A glutamate set beside a strip of alanine, isoleucine and leucine marked this site on chorismate mutase from Streptococcus sobrinus. Facing it was a minibinder of 90 residues.

Target sequence: MSREGSLGLLVASRRCFPNKNSIIKQPFFKEEAMAQTLAEIRQEIDLLDQKMIRLLAERQKLVEAAGRLKPRQDAAAVAAPDRVAQIIRERRNQAAEVNLSPDLAEAVWRSMIEAFILLESKVNEQGES

Starting binder: QLSNDQNYRAAAVAIEDPEFRRRLRRKARFFGFSDRLIDKFFRRARAAYRGEDPDAGVTPEEKREIKRMLYLFIVSLEPEEFRRKVRLAQ

Modelled complex:
């Protein structure tokens, strides 16, 4: 839990008045949210990564299901290169809509899709006799 | 649907480009393939292209791993480029 309480003092924000902790003149701001520390930022990233891990686990279940359903004799059906290209285009467009770099989204999704294709192919090839 | 023999023949065409071959090896290493398996994949692809028996000296487990590299090859090209390699391998 971060301490707050506070409210106190220092930096680019706003709150003009609360306590005269500093007789210096200030005019602005504060203490609070104006200067996140590196440690606080890292903690928030770790929390986001926990959510992302749970989403990837759900994706894994779906990819395994797809691997069990696809034909075993056609690696292009499992790898699905046209579908991969479509996904990359769509994720780039979605990234732009929420101010995420499209190049970043493409790099992340391409690596992730390749990892999941290898998982899907393992499940597909292991189609237990 | 399609036979994987044609996919391996397309890989043989693609790996003649040394730059592509180096990129595919790096990607395969990233996903945990040993250089020994990667070299066996290259040999398997070339055997398909030449009409040679691909399975000499390859265990059933290695065959499955070589096929996993085939999937990686297929998604390592844009779809038009992959289809072009298939056509060139005819």
């Amino acid at each position: 839990m971060s301490r707050e309480g506070s409210l106190g003092l220092l930096v680019a924000s706003r709150r003009c008045f609360p306590n005269k902790n500093s007789i210096i003149k200030q005019p602005f701001f504060k203490e609070e949210a104006m200067a996140q520390t590196l440690a606080e930022i890292r903690q928030e990233i770790d929390l986001l990564d926990q959510k992302m891990i749970r989403l990837l686990a759900e994706r894994q279940k779906l990819v395994e299901a797809a691997g069990r359903l696809k034909p075993r004799q056609d690696a292009a059906a499992v790898a699905a290169p046209d579908r991969v290209a479509q996904i990359i285009r769509e994720r780039r467009n979605q990234a732009a809509e929420v101010n995420l770099s499209p190049d970043l989204a493409e790099a992340v999704w391409r690596s992730m899709i390749e990892a999941f294709i290898l998982l899907e192919s393992k499940v597909n090839e292991q189609g237990e006799s | 649907q399609l036979s994987n023999d044609q996919n391996y023949r397309a890989a043989a065409v693609a790996i003649e480009d040394p730059e592509f071959r180096r990129r595919l090896r790096r990607k395969a290493r990233f996903f945990g393939f040993s250089d020994r398996l990667i070299d066996k994949f290259f040999r398997r692809a070339r055997a398909a292209y030449r009409g040679e028996d691909p399975d000499a000296g390859v265990t059933p487990e290695e065959k499955r791993e070589i096929k996993r590299m085939l999937y990686l090859f297929i998604v390592s090209l844009e779809p038009e480029e992959f289809r072009r390699k298939v056509r060139l391998a005819q």

All structures here, and every verdict on whether a replacement helped, hurt or left binding alone, came from computation rather than measurement.

That glutamate, target Glu114, formed a salt bridge with binder Lys27, while binder Phe31 and Phe33 covered target Leu118. The binder's fourth helix laid Leu70, Tyr71, Ile74 and Val75 across a patch that included target Ala75, Ala79 and Ile117. Each trial altered the current lead, initially the starting binder, and every replacement refers to a binder position.

Trial 1, p.Ser3Thr with p.Pro79Lys, came out far behind in the prediction. Binder Pro79 had rested against target Pro81, Asp82 and Ala85, whereas Ser3 only grazed target Gln73. The variant could not be placed reliably. A flexible lysine may have been a poor substitute for the compact ring, though neither replacement was tested alone.

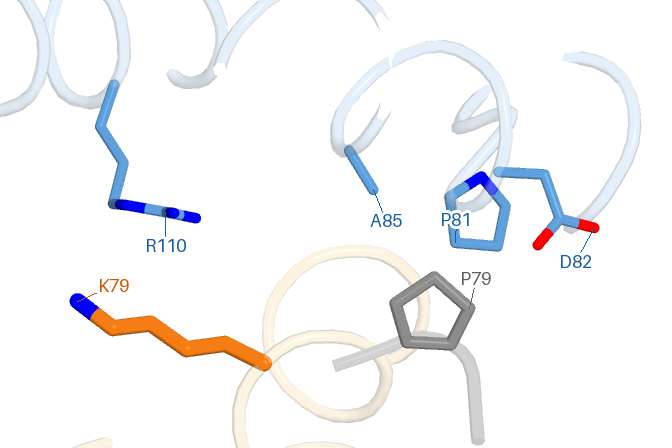
The p.Pro79Lys replacement, overlaid on the earlier pose, with the old side chain gray, the new one orange, and target Pro81, Asp82, Ala85 and Arg110 blue. In every panel, a dashed line is a polar contact in that particular model; the text goes by what most predictions agree on, which may be fewer bonds.

Trial 2 paired p.Arg68Val with p.Pro79Leu and was predicted to be severely damaging. Binder Arg68 had leaned on target Leu118, and again no dependable binding mode emerged. Both a charged and a nonpolar successor to the proline had now fared badly, hinting that its shape or backbone restraint mattered.

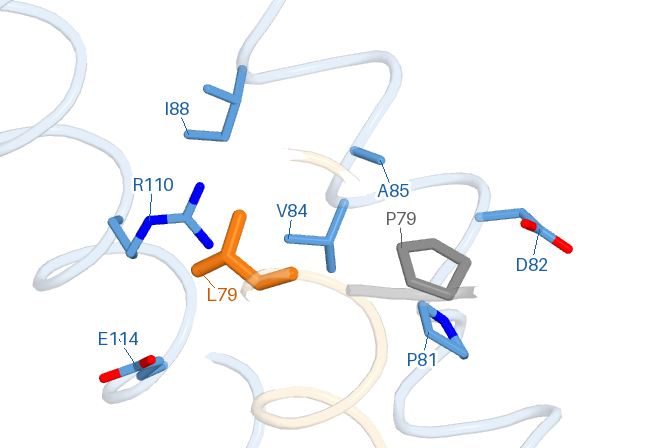
The p.Pro79Leu replacement, overlaid on the earlier pose, near target Pro81, Asp82, Val84 and Ala85.

In trial 3, p.Gln1Asn and p.Asn4Asp were predicted to be tolerated, with no real gain, so the current lead stayed. Binder residue 1 left target Asp74, and residue 4 lost its hydrogen bond to the backbone of target Ala75. Aspartate lacks asparagine's amide donor, but that bond seemed dispensable in this setting.

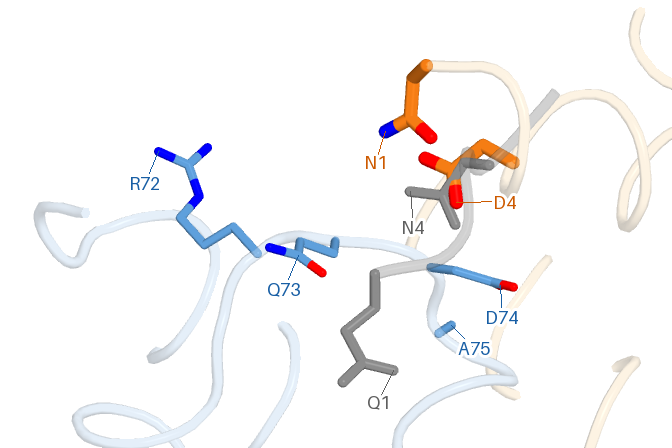
The p.Asn4Asp and p.Gln1Asn replacements beside target Arg72, Gln73, Asp74 and Ala75.

Trial 4 combined p.Asn4His with p.Lys27Leu and came out behind. The histidine made no hydrogen bond to target Ala75, and the leucine touched target Glu114 without pairing with its charge. Since losing that hydrogen bond had just been tolerated, the missing salt bridge was the likelier cost.

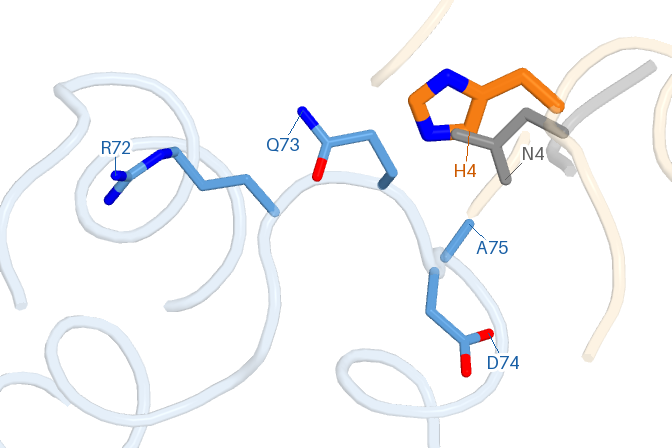
The p.Asn4His replacement beside target Arg72, Gln73, Asp74 and Ala75.

The pair in trial 5, p.Lys27Met and p.Lys67Leu, was predicted to be damaging. These lysines had formed salt bridges with target Glu114 and Glu125, respectively. Removing both charges plausibly weakened the match to the acidic helix, but the variant's placement was too uncertain to read new contacts.

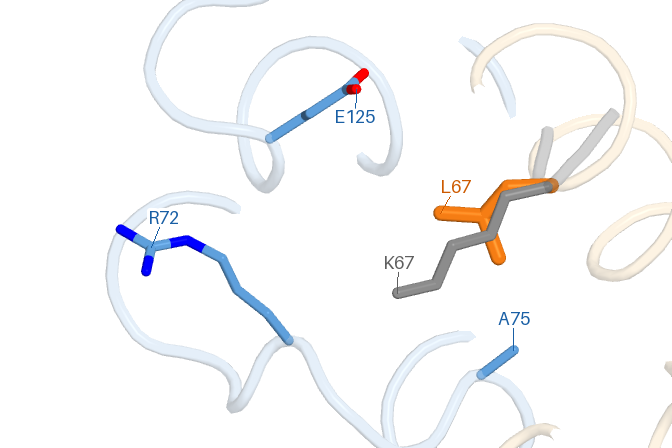
The p.Lys67Leu replacement with target Arg72, Ala75 and Glu125.

With p.Phe33Met and p.Leu70Tyr, trial 6 fell behind in the prediction. Methionine only brushed target Leu118, where the phenyl ring had packed. Tyrosine still met target Ala75, but binder Asn4 and Lys67 lost their hydrogen bonds to the target backbone. Either thinner nonpolar cover or the added bulk could have been responsible.

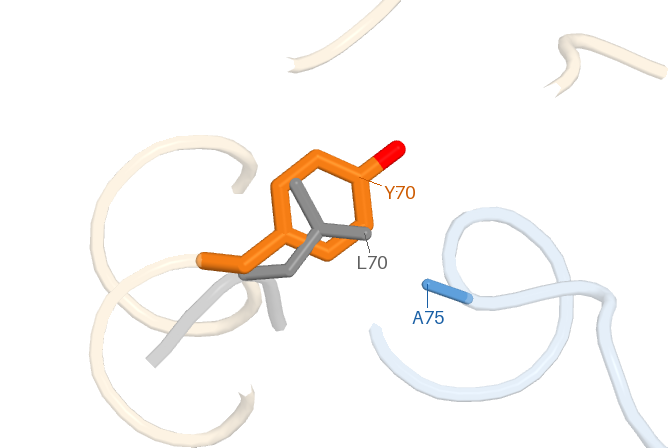
The p.Leu70Tyr replacement next to target Ala75.

Trial 7 made a single replacement, p.Leu72Val, and came out behind. Leucine had reached target Glu114, whereas valine met target Leu118, and binder Val75 traded target Ala79 and Ile117 for Glu114. The shorter, β-branched side chain apparently changed how the helix sat on the nonpolar patch.

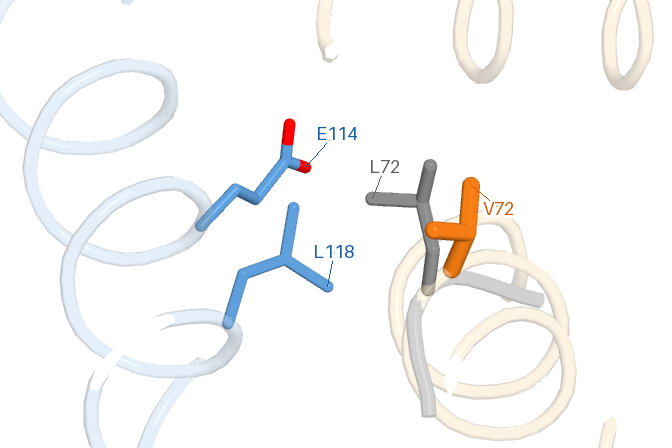
The p.Leu72Val replacement with target Glu114 and Leu118.

In trial 8, p.Asn4Phe, p.Arg68Val and p.Pro79Gly were together predicted to be damaging. Phenylalanine only skimmed target Ala75, valine met target Ser121 and Lys122 instead of Leu118, and glycine kept none of the proline's contacts. The binder shifted, and its Arg83 lost a salt bridge to target Asp82. This fitted a positioning role for the proline without proving one.

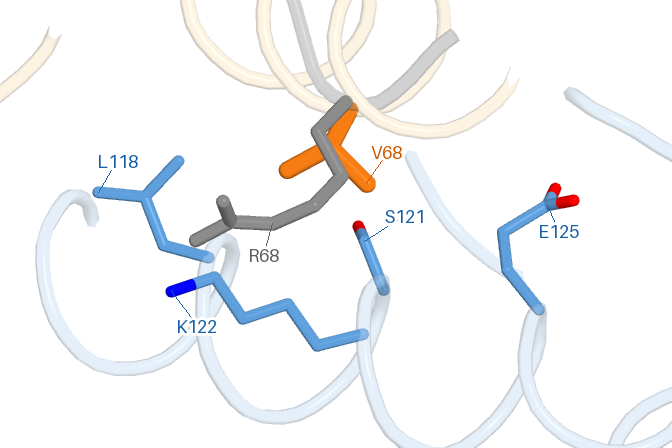
The p.Arg68Val replacement among target Leu118, Ser121, Lys122 and Glu125.

Trial 9 brought together p.Gln1Asn, p.Lys67Leu and p.Tyr71Met, came out far ahead in the prediction, and became the current lead. The tyrosine had touched target Ala75 and Ser121 and hydrogen-bonded to Glu125. Methionine gave up that bond but also reached target Val78, Ala79 and Ile117, as a flexible nonpolar chain can on an uneven surface. Binder Leu67 settled against target Gln73 and Ala75, while binder Arg64 took over the salt bridge to target Glu125. Binder Asn1 met target Ala76, and binder Asn4 gained a hydrogen bond to the backbone of target Gln73. The replacements at 1 and 67 had appeared in other combinations without benefit, which pointed toward the methionine but did not isolate it.

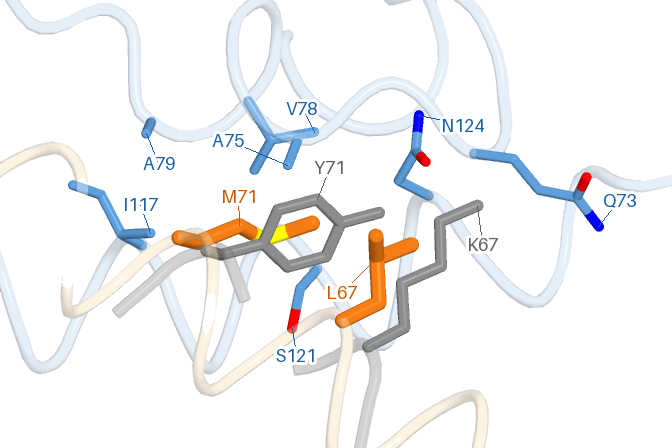
The p.Tyr71Met and p.Lys67Leu replacements with target Gln73, Ala75, Val78, Ala79, Ile117 and Ser121.

Trial 10, comprising p.Phe30Trp, p.Leu67Val and p.Ser76Asp, was predicted to be strongly damaging. Tryptophan, like the phenylalanine before it, hardly reached target Ser111. Valine lost the leucine's packing against target Gln73 and Ala75, and aspartate put a negative charge near target Glu114. Repulsion and looser packing probably both contributed.

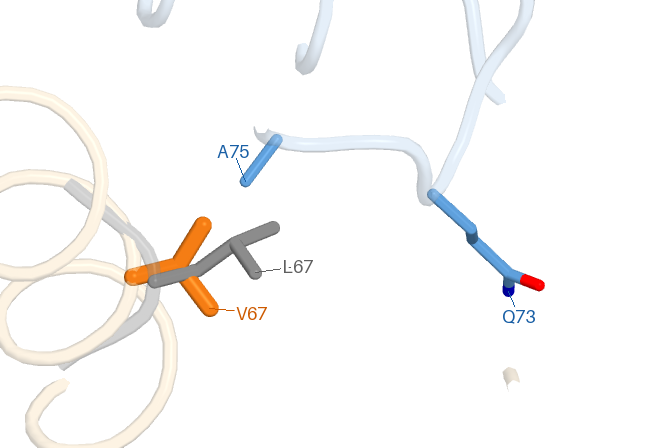
The p.Leu67Val replacement beside target Gln73 and Ala75.

In trial 11, p.Glu16Arg and p.Ala56Pro were predicted to be advantageous, and both were carried forward. Neither position held a lasting contact with the target before or after. Elsewhere, binder Arg68 gained a hydrogen bond to target Ser121, and binder Val75 reached target Pro81. A stiffer loop or a more positive charge might have helped indirectly, but the contacts did not establish why.

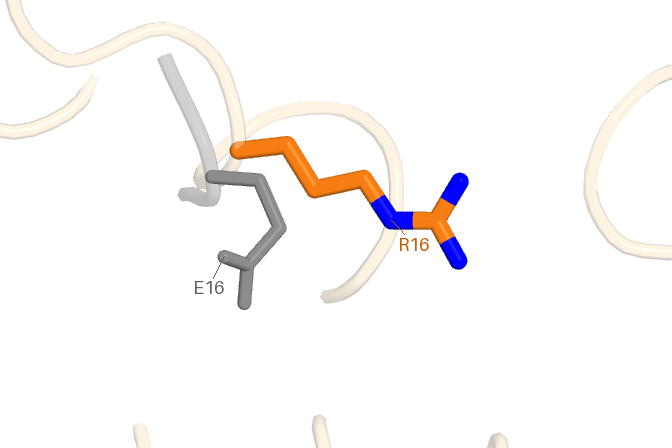
The p.Glu16Arg replacement, with no target residue near enough to draw.

Trial 12 tested p.Leu70Ala alone and came out far behind. The leucine had lain against target Ala75, and trimming it to a methyl group left no convincing docked arrangement. A target alanine projects very little, so the binder presumably had to supply the reach.

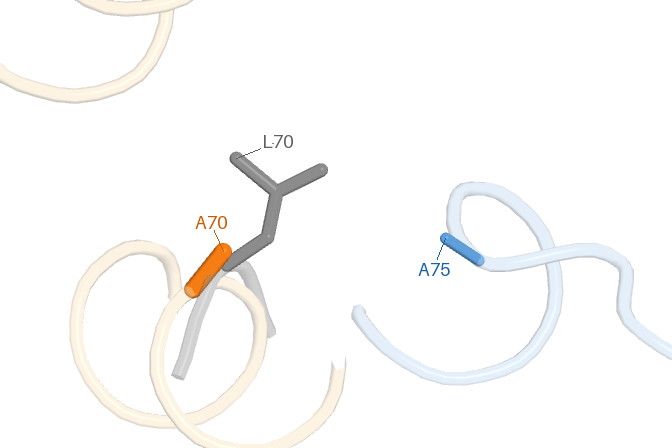
The p.Leu70Ala replacement opposite target Ala75.

The prediction put trial 13, with p.Leu2Ile, p.Phe31Leu and p.Val75Tyr, far behind. Binder Leu2 had been peripheral, but Phe31 had covered target Glu114, Ala115 and Leu118, and binder Val75 had nestled among target Ala79, Pro81, Val84 and Ile117. The variant had no trustworthy orientation. Losing a broad ring at one site and adding one at a snug site were both plausible causes.

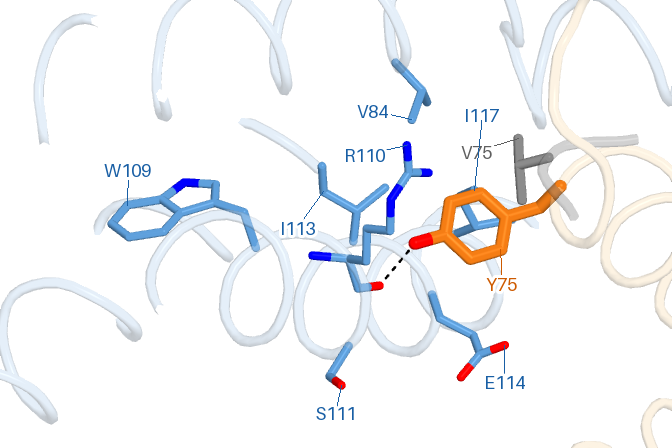
The p.Val75Tyr replacement with target Val84, Trp109, Arg110, Ile113, Glu114 and Ile117.

Trial 14 joined p.Met71Tyr to p.Arg83Lys and was predicted to be very damaging. Tyrosine kept much of the methionine's footprint but missed target Ala79, and lysine did not maintain the salt bridge to target Asp82. Binder Arg64 and Arg68 also lost their bridges to target Glu125. Preserving charge or nonpolar character apparently did not suffice when shape and reach changed.

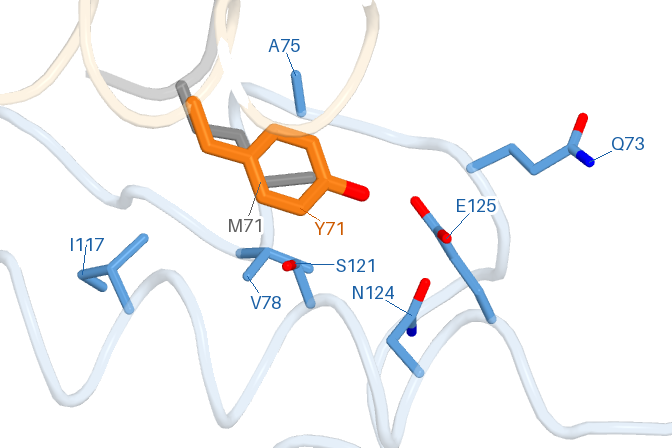
The p.Met71Tyr replacement among target Ala75, Val78, Ile117, Ser121 and Glu125.

In trial 15, p.Leu67Arg with p.Met71Tyr came out far behind. The new arginine paired with target Glu125, but binder Arg64 lost that pairing, so the bridge merely changed hands. Tyrosine missed target Ala79 and Ile117. Both returns to tyrosine thus supported a preference for methionine, though each came with another replacement.

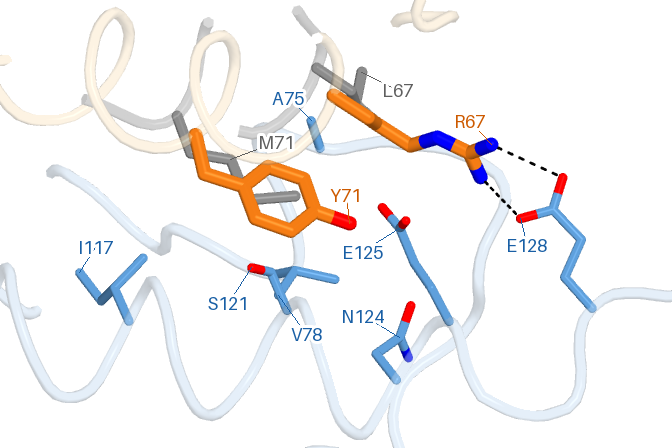
The p.Met71Tyr and p.Leu67Arg replacements with target Ala75, Val78, Ile117, Ser121 and Glu125.

The lone replacement of trial 16, p.Asn7Val, was predicted to be advantageous and entered the current lead. Asparagine had grazed target Ala76, while valine made no persistent contact. Binder Pro79 regained target Asp82, and binder Glu78 no longer lay near the like-charged target Glu106, although binder Asn1 and Leu67 lost some packing. The benefit seemed indirect, and these mixed changes did not fully explain it.

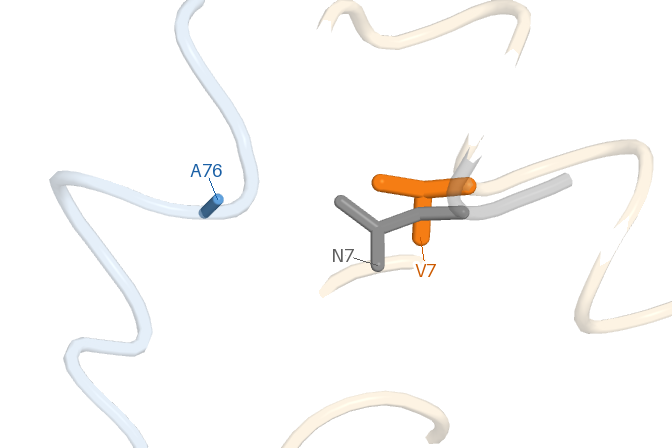
The p.Asn7Val replacement near target Ala76.

Trial 17 introduced p.Asn4Tyr, p.Arg68Asn and p.Leu72Tyr and fell far behind. Binder Arg68 had stretched along target Leu118, Ser121 and Lys122 to pair with Glu125, a job for which asparagine has neither the length nor the charge. The tyrosines replaced a hydrogen-bonding partner of the target backbone and a leucine lying against target Glu114 and Leu118. With no credible complex to inspect, the blame could not be divided.

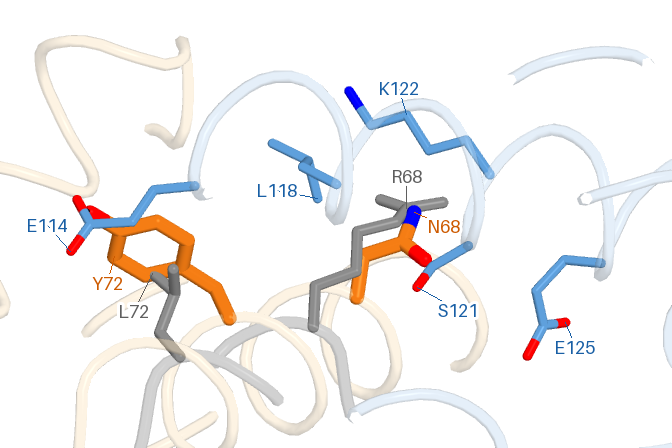
The p.Arg68Asn and p.Leu72Tyr replacements along target Glu114, Leu118, Ser121, Lys122 and Glu125.

In trial 18, p.Ile74Thr was predicted to be damaging. Threonine retained target Ala79 and Pro81 but released Ala75 and Ala76, and binder Met71 lost target Ala79 and Ile117. Both side chains are β-branched, so isoleucine's extra nonpolar bulk was probably what kept this stretch seated.

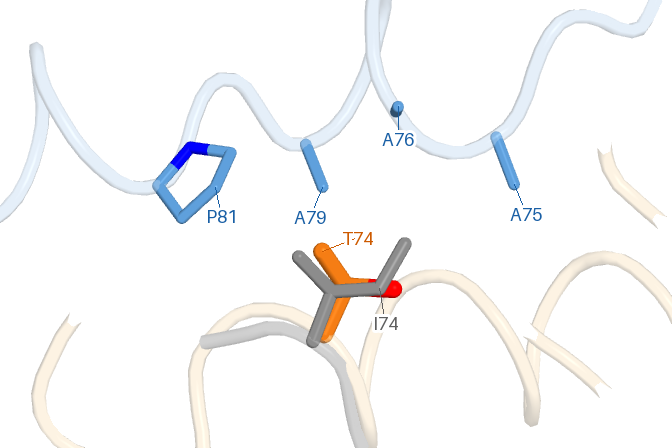
The p.Ile74Thr replacement with target Ala75, Ala76, Ala79 and Pro81.

Trial 19, made up of p.Asn4Ile, p.Phe33Leu and p.Leu67Glu, came out far behind in the prediction. It removed the amide bonded to the backbone of target Gln73 and Ala75, the ring on target Leu118, and the leucine against target Gln73. The new glutamate might also have been repelled by target Glu125, but the binder's position was too doubtful to tell.

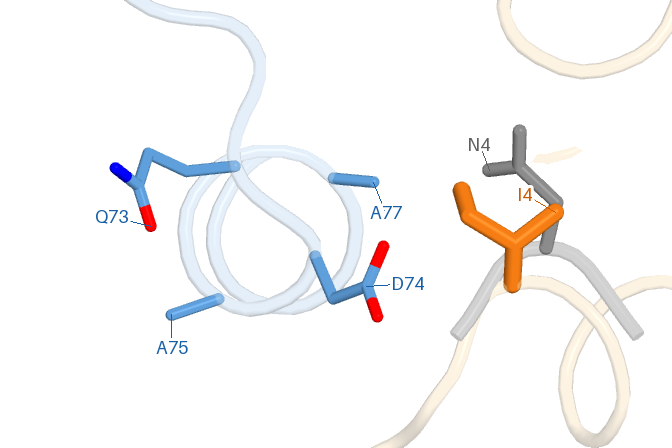
The p.Asn4Ile replacement beside target Gln73, Asp74, Ala75 and Ala77.

The best design overall was the one from trial 16, carrying p.Gln1Asn, p.Asn7Val, p.Glu16Arg, p.Ala56Pro, p.Lys67Leu and p.Tyr71Met. It came out far ahead of the start in the prediction, with a confidently modelled interface.

Final binder: NLSNDQVYRAAAVAIRDPEFRRRLRRKARFFGFSDRLIDKFFRRARAAYRGEDPDPGVTPEEKREILRMLMLFIVSLEPEEFRRKVRLAQ

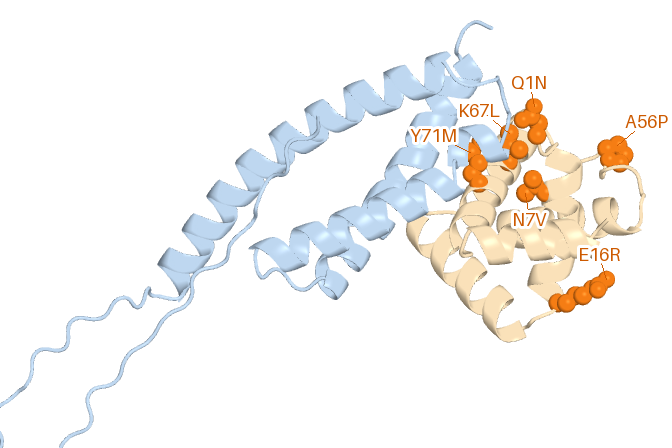
The whole final complex, with the target pale blue, the binder pale orange, and side chains that differ from the start as orange spheres.

Against this target, the predictions favored a helix presenting aliphatic side chains to the patch around target Ala75, Val78, Ala79 and Ile117. Single replacements gave the clearest evidence, for binder Leu70, Leu72 and Ile74, each of which did better than a smaller substitute. Combined replacements further suggested a flexible methionine at binder position 71, leucine alongside it at 67, a compact valine at 75 and proline at 79.

Around that core, the favored design matched target acids with long basic side chains: binder Lys27 to target Glu114, binder Arg64 and Arg68 to target Glu125, and binder Arg83 to target Asp82. It also kept binder Phe31 and Phe33 over target Leu118, and binder Asn4 against the target backbone. The predictions argued against trimming the nonpolar core and, less directly, against putting tyrosine into it, removing a salt bridge with nothing to take over, or placing an acid beside the target's glutamates.